Student: The target is an SRPBCC family protein from Bifidobacterium mongoliense.

Target sequence: MHTPDVCRAPPVVDIKSPGTRDDRIKAMATHNDFSNGLPVDVPAATAWAALEHMEHWPPNLATVRSVEADADAANFSRSSAVSPTNSVVLKTGHRYLVRTSEGPVMHCRIAEVDTGTGLVHIEARLGPLRSCLLCSVEPTGPCACVLRRRQTYPGMIGRLFTLCFGRREGNETTAYLRAWADYARDLADRR

Starting minibinder: LDELEELFEIMTRYSAYDLRLEFKESDDDDDDDDEENERRFERAVERRREIYRRLIDRALDLLD

Folding the sequences together gives this model.
């Protein structure tokens, strides 16, 4: 009983689609691009507040031990006694750490925040692996919105990683959305 | 390069974590030998490492 092989799935032929550059971009997006959305019955402002406090999501994330601010990264190793706060600051240029359950630590930097459109762009690194993360909150009513998360892994390192772990990364995208939504509902219930 | 070796170690850690969960879930609903289950786990991790090593080595060859 031989399947031809696991990795020989011959036909990601869409990579060679003769089409346009758009077709190739689309094919790449399906290989190393993980995107999902989740409607929630909370005001958009509440969902945004939940995003501003992502350090509270880990209890609902099996693969994440903690999310904590990386304030004064140059001073991080100097004193473990007291970072004044572990709170993430959702502002352009600020950094934070995601400590994964597998052990590696992701170093994240907020590249752009647009509160008017409900959009944040984050750049992350896990050693040589780079990731681009886009989160958004789209209002759909006074007490309803859609949470969106898109994660991509550029470059050859990203391709090698997602070749082996792409399904896992897709599952993680959904898990992050659910943790975000759960916290947003918690905030809404407190009101 | 150091980057590809670092990627190899990350992939190994991801795979070992997943395998540990899988072996723990199926572990020992009966009178199983814990040493034998640990050896099975270690062999599974090593098989995954061989796959990742070959992938990384092939990528290195393409860069040269």
């Amino acid at each position: 009983m031989h399947t031809p092989d696991v990795c020989r799935a011959p036909p990601v032929v869409d990579i060679k689609s003769p089409g346009t550059r758009d077709d190739r971009i689309k094919a790449m997006a399906t290989h190393n691009d993980f995107s999902n959305g989740l409607p929630v019955d909370v005001p958009a402002a509440t969902a945004w507040a939940a995003l501003e406090h992502m350090e509270h999501w880990p209890p609902n994330l099996a693969t994440v031990r903690s999310v904590e601010a990386d304030a004064d990264a140059a001073n991080f190793s100097r004193s473990s006694a007291v970072s004044p706060t572990n709170s993430v600051v959702l502002k352009t240029g600020h950094r934070y750490l995601v400590r994964t359950s597998e052990g590696p630590v992701m170093h994240c930097r907020i590249a752009e925040v647009d509160t008017g459109t409900g959009l944040v762009h984050i750049e992350a690194r896990l050693g040589p692996l780079r990731s681009c993360l886009l989160c958004s909150v789209e209002p759909t009513g006074p007490c309803a919105c859609v949470l969106r998360r898109r994660q991509t892994y550029p470059g050859m390192i990203g391709r090698l990683f997602t070749l082996c772990f792409g399904r896992r990364e897709g599952n993680e995208t959904t898990a992050y959305l659910r943790a975000w939504a759960d916290y947003a509902r918690d905030l809404a219930d407190r009101r | 390069l150091d980057e590809l070796e670092e990627l190899f170690e990350i992939m190994t850690r991801y795979s070992a974590y997943d395998l540990r969960l899988e072996f723990k879930e199926s572990d020992d609903d009966d009178d199983d030998d814990d040493e034998e289950n640990e050896r099975r786990f270690e062999r599974a991790v090593e098989r995954r490492r061989e796959i990742y090593r070959r992938l990384i080595d092939r990528a290195l060859d393409l860069l040269d």

Tutor: Every structure and outcome here is a computed prediction, with nothing measured in a lab.

Student: How does binding shift, if at all, with the binder mutations Y14I, S15A and I51L?

Tutor: Predicted binding shifts upward, making this candidate the incumbent. I14 keeps the tyrosine's contacts with target F161, F165 and R168 but gives up E102 and L126, while binder M11 gains target F161. A15 still grazes target F165, and position 51 makes no steady contact. A smaller hydrophobic residue at 14 may fit better, though no mutation is isolated.

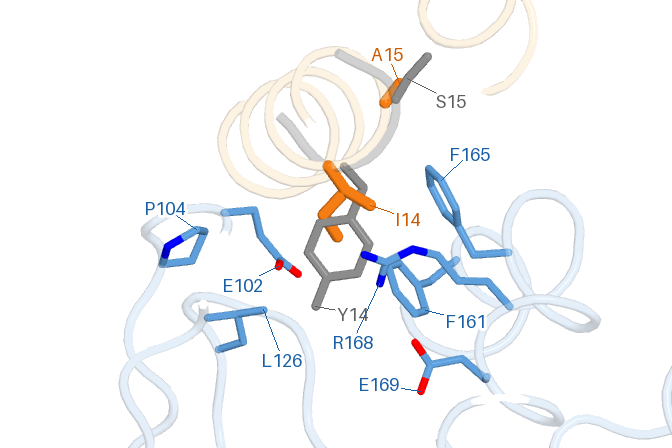
Y14I and S15A near target F161, F165 and R168, with old side chains gray, new ones orange and target residues blue. Throughout, dashed lines are the polar contacts of just the one model drawn; some don't hold up in repeat predictions, and the text doesn't count them.

Student: I need a binder at least as good as the incumbent. Does L7W, M11W and L55Y clear that bar?

Tutor: No, it is predicted to fall far short, with no reliable placement. The original residues cover a hydrophobic target helix from I157 to F165, where three bulky rings may not fit.

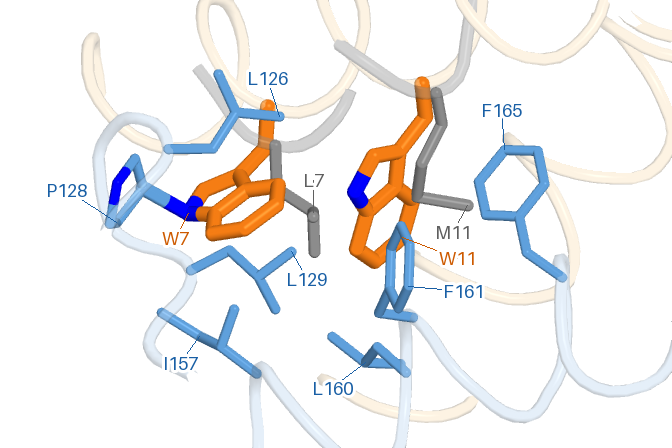
L7W and M11W near target I157, L160, F161 and F165.

Student: Does the candidate with E3I, M11L and Y52V gain or lose affinity?

Tutor: It loses much of its predicted affinity, and its pose is uncertain. Binder E3 lay against target P128, while M11 and Y52 shared target C164 and F165. Shorter side chains may leave that shared patch uncovered.

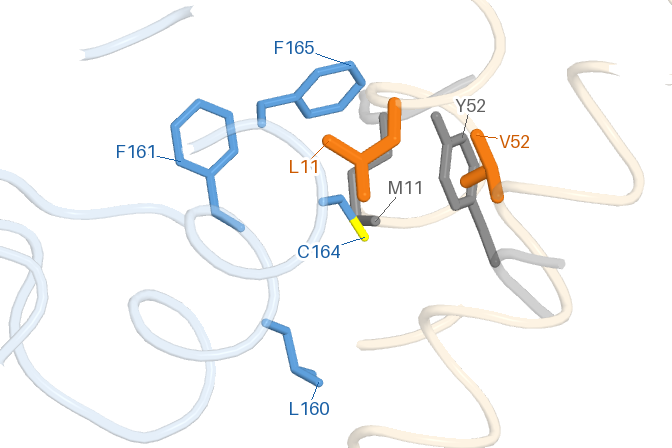
M11L and Y52V near target C164 and F165.

Student: Which way does binding move with L7I, Y17F and Y52Q?

Tutor: Downward, in the prediction. I7 keeps target I157 but trades L160 and F161 for P128 and L129, and Q52 lets go of target C164 and F165. F17 retains target S101 and E102, so lost helix packing is the likelier cause.

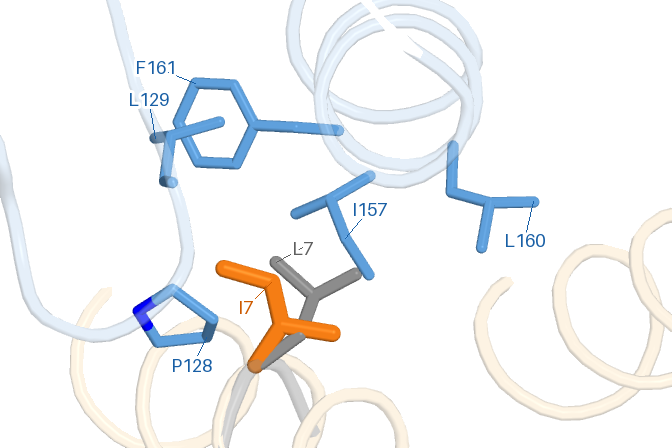
L7I among target P128, L129, I157, L160 and F161.

Student: Is Y17F with L55I at least as good as the incumbent?

Tutor: Yes, it roughly matches it in predicted binding, but is not carried forward. F17 keeps the same contacts, suggesting the hydroxyl is dispensable. I55 only brushes target L160, L163 and C164, where leucine rested on the first two, apparently at little cost.

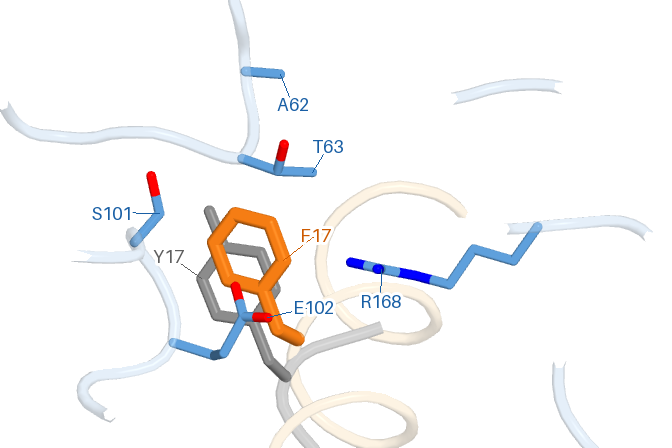
Y17F beside target S101 and E102.

Student: Is affinity gained or lost with E3L, I14F and A15T?

Tutor: Modelled affinity drops sharply. L3 still meets target P128, T15 still grazes target F165, and F14 recovers target E102 and L126. The contacts don't explain the drop, though it fits a preference for isoleucine over a ring at 14.

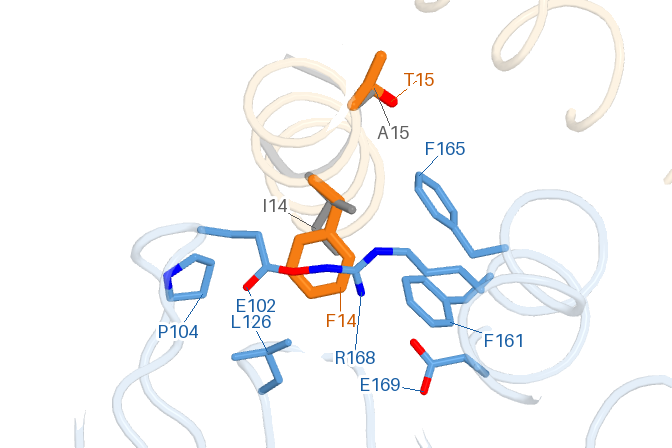
I14F and A15T near target E102, L126, F161 and F165.

Student: How does binding shift with E3Y, E6Q and I10V?

Tutor: It is predicted to shift far downward. Position 3 moves from target P128 to I157, while Q6 and V10 keep their partners. Binder M11 loses target F161 and binder L55 loses target L163, hinting that both binder helices sit differently.

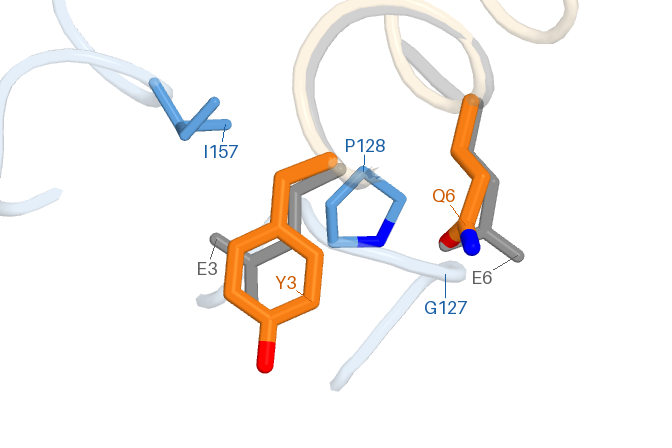
E3Y and E6Q near target P128 and I157.

Student: Does a candidate with R13E, E22A and D64Q reach the incumbent's level?

Tutor: Yes, it surpasses it in the prediction and takes its place. R13 rested on target P104, whereas E13 only skims G103 and P104. Positions 22 and 64 have no steady target contact before or after. Altered charge might help, but the contacts leave the gain unexplained.

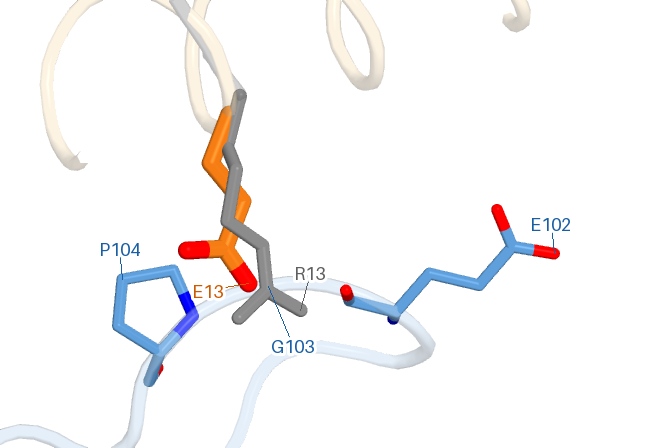
R13E beside target G103 and P104.

Student: Do E6A and L7E add affinity or cost it?

Tutor: They cost a great deal of predicted affinity, and no dependable pose emerges. Binder E6 touched target P128, and L7 nestled among target I157, L160 and F161. Burying a charge in that greasy patch is probably expensive.

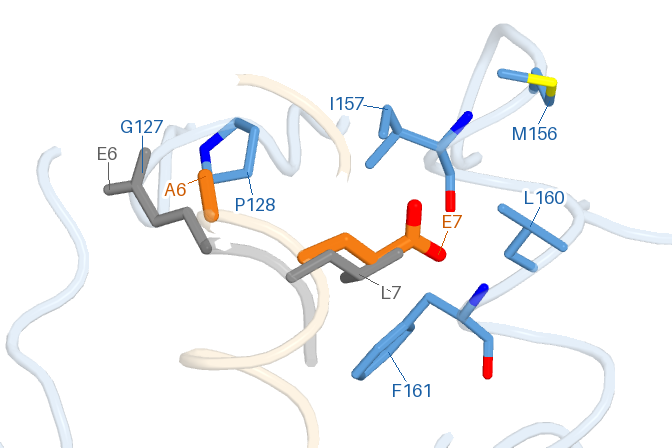
L7E and E6A, overlaid on the incumbent's pose, near target P128, I157, L160 and F161.

Student: What happens to binding with I14V and A59G?

Tutor: Computed binding falls steeply, leaving the placement unclear. Both mutations remove carbon that met the target, at F161, F165 and R168 for position 14 and at L160 for position 59. Glycine may also destabilize the binder's second helix.

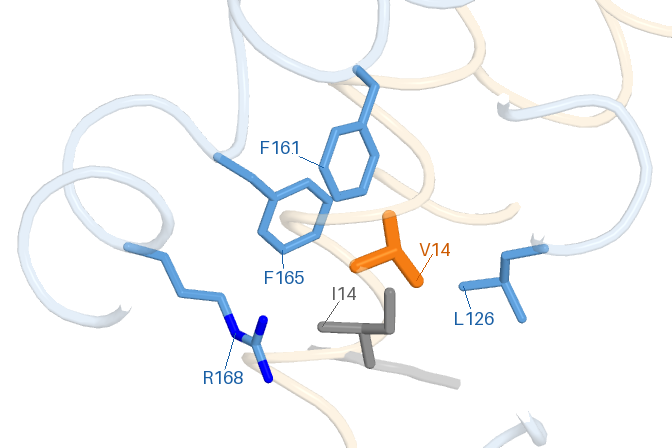
I14V, overlaid on the incumbent's pose, near target F161, F165 and R168.

Student: Does A15I, Y52H and A59L clear the incumbent's bar?

Tutor: No, it is predicted to miss widely, with no trustworthy pose. The alanines sat by target F165 and L160, where larger residues might crowd. Histidine may also cover target C164 and F165 less well than tyrosine.

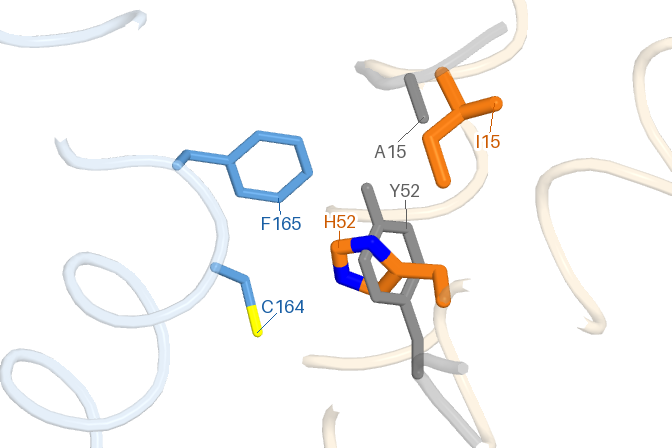
Y52H and A15I near target C164 and F165.

Student: Does affinity rise or fall with D31S, R47E and D61A?

Tutor: Neither; predicted affinity is about conserved, and the incumbent stays. These positions, in the binder's loop and second helix, make no lasting target contact in either form.

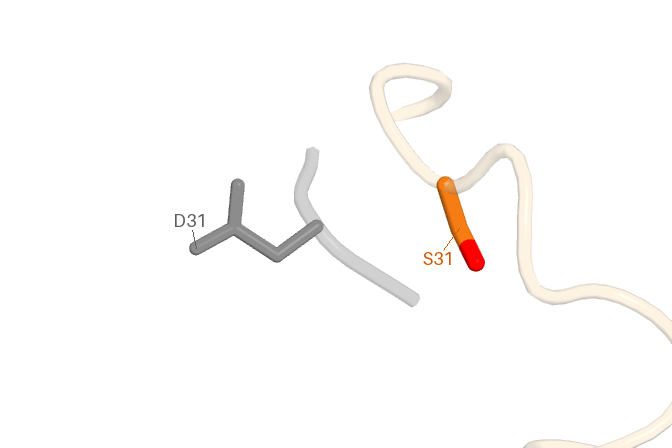
D31S, with the old binder overlaid on the new pose and no target residue close enough to draw.

Student: How does binding respond to L7F, I10M and D18L?

Tutor: It shifts far downward in the model, without a settled pose. D18L removes the charge behind a salt bridge to target R168. The other mutations reshape side chains that fitted target L126, I157, L160 and F161, so any of the three could contribute.

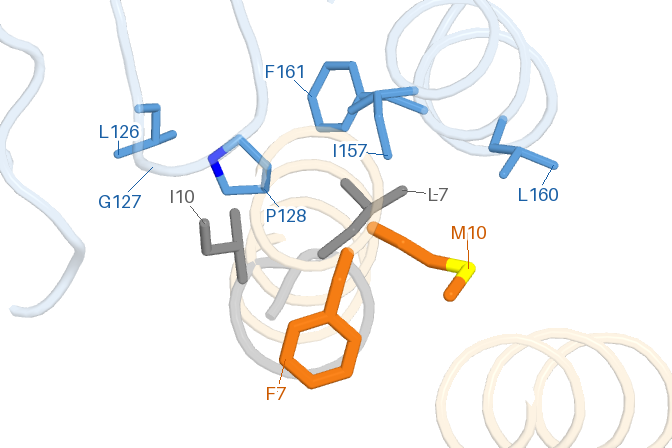
L7F and I10M, overlaid on the incumbent's pose, near target L126, I157 and F161.

Student: Can E6L, E13Y and A59S hold the incumbent's level?

Tutor: No, predicted binding falls short. Y13 lies against target E102 and P104 and hydrogen-bonds to the E102 backbone, while L6 and S59 keep their partners. Perhaps polar serine suits target L160 poorly, but added contacts evidently guarantee nothing.

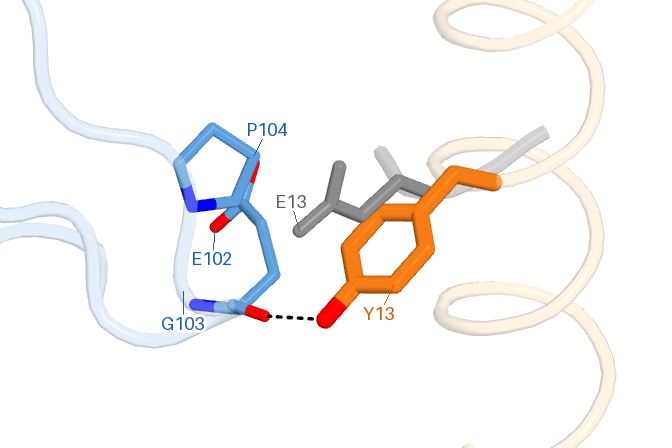
E13Y beside target E102, G103 and P104.

Student: Does M11H with I14Q gain or lose affinity?

Tutor: It is expected to lose heavily, and has no convincing placement. Binder M11 and I14 together covered target F161, C164, F165 and R168. Polar replacements probably suit that largely hydrophobic surface badly.

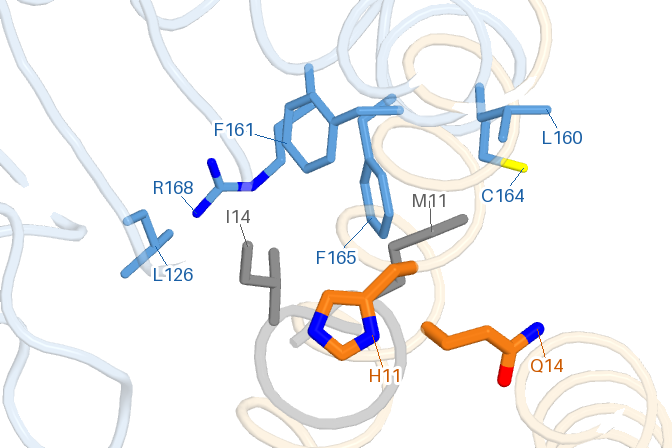
M11H and I14Q, overlaid on the incumbent's pose, near target F161, C164, F165 and R168.

Student: Where does binding go with M11I, Y52I and L55W?

Tutor: Far downward, by prediction, with the pose unresolved. Branched isoleucines may not reach target C164 and F165 as methionine and tyrosine did, and tryptophan may crowd target L160, where leucine sat.

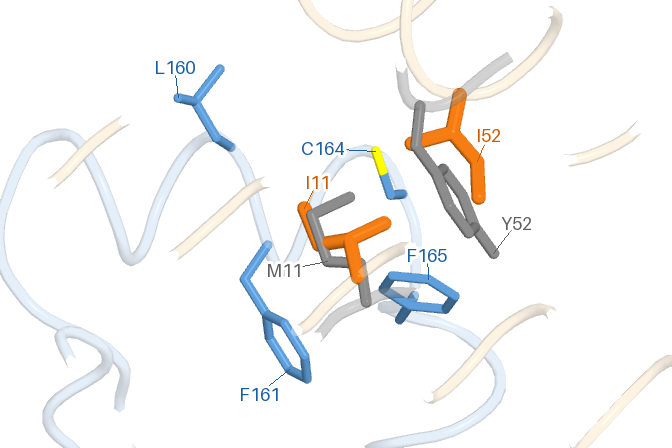
M11I and Y52I near target C164 and F165.

Student: Does L4F with I10L measure up to the incumbent?

Tutor: Yes, it exceeds it in predicted binding and becomes the incumbent. F4 keeps target M156 and I157 and adds L160. L10 keeps target L126 and adds P104 and L129. Both plausibly extend the hydrophobic packing, though their shares can't be separated.

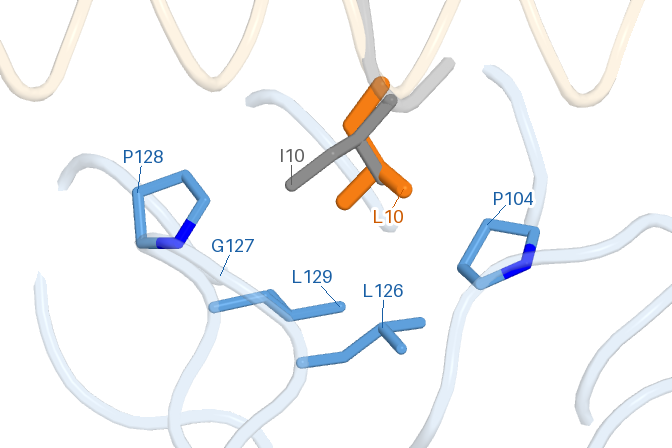
I10L among target P104, L126 and L129.

Student: Is affinity gained or lost with F4Y, E6M and A59M?

Tutor: Neither; modelled affinity is about the same, so the incumbent stands. Y4 keeps the same partners, M6 adds target G127, and M59 adds target M156. Binder D18 also comes near the like-charged target E102, possibly offsetting the extra packing.

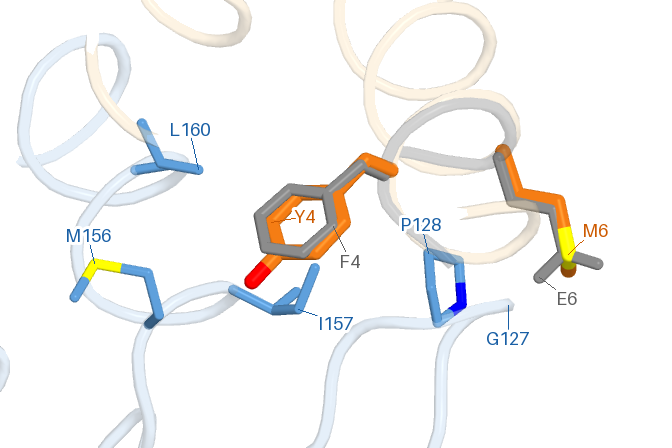
F4Y and E6M near target G127, P128, M156, I157 and L160.

Student: Which design is best overall?

Tutor: The one carrying L4F, I10L, R13E, Y14I, S15A, E22A, I51L and D64Q. It has a confidently modelled interface and is predicted to bind far better than the start.

Its sequence: LDEFEELFELMTEIAAYDLRLAFKESDDDDDDDDEENERRFERAVERRRELYRRLIDRALDLLQ

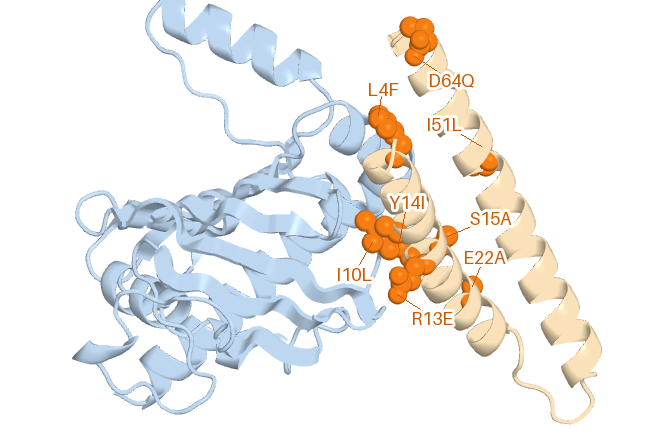
The final complex, with the target pale blue, the binder pale orange and side chains that differ from the start as orange spheres.

Student: What does this target want from a binder?

Tutor: The predictions favor closely fitted hydrophobic side chains along the target's M156 to R168 helix. Binder F4, L7, M11 and I14 supply them from the first helix, and Y52, L55 and A59 from the second. Alongside, they favor leucine at binder position 10 against target P104, L126 and L129. The best design also keeps a ring at 17 by target S101 and E102, and D18 paired with target R168.

They disfavor polar or charged residues in that hydrophobic core, and rings at 7, 11 or 14. Every candidate replacing L7, M11, I14 or Y52 fares worse, while 4, 17, 55 and 59 accept some substitutions. Because the mutations come in groups, these preferences are inferences, but they point to fit mattering more than added bulk.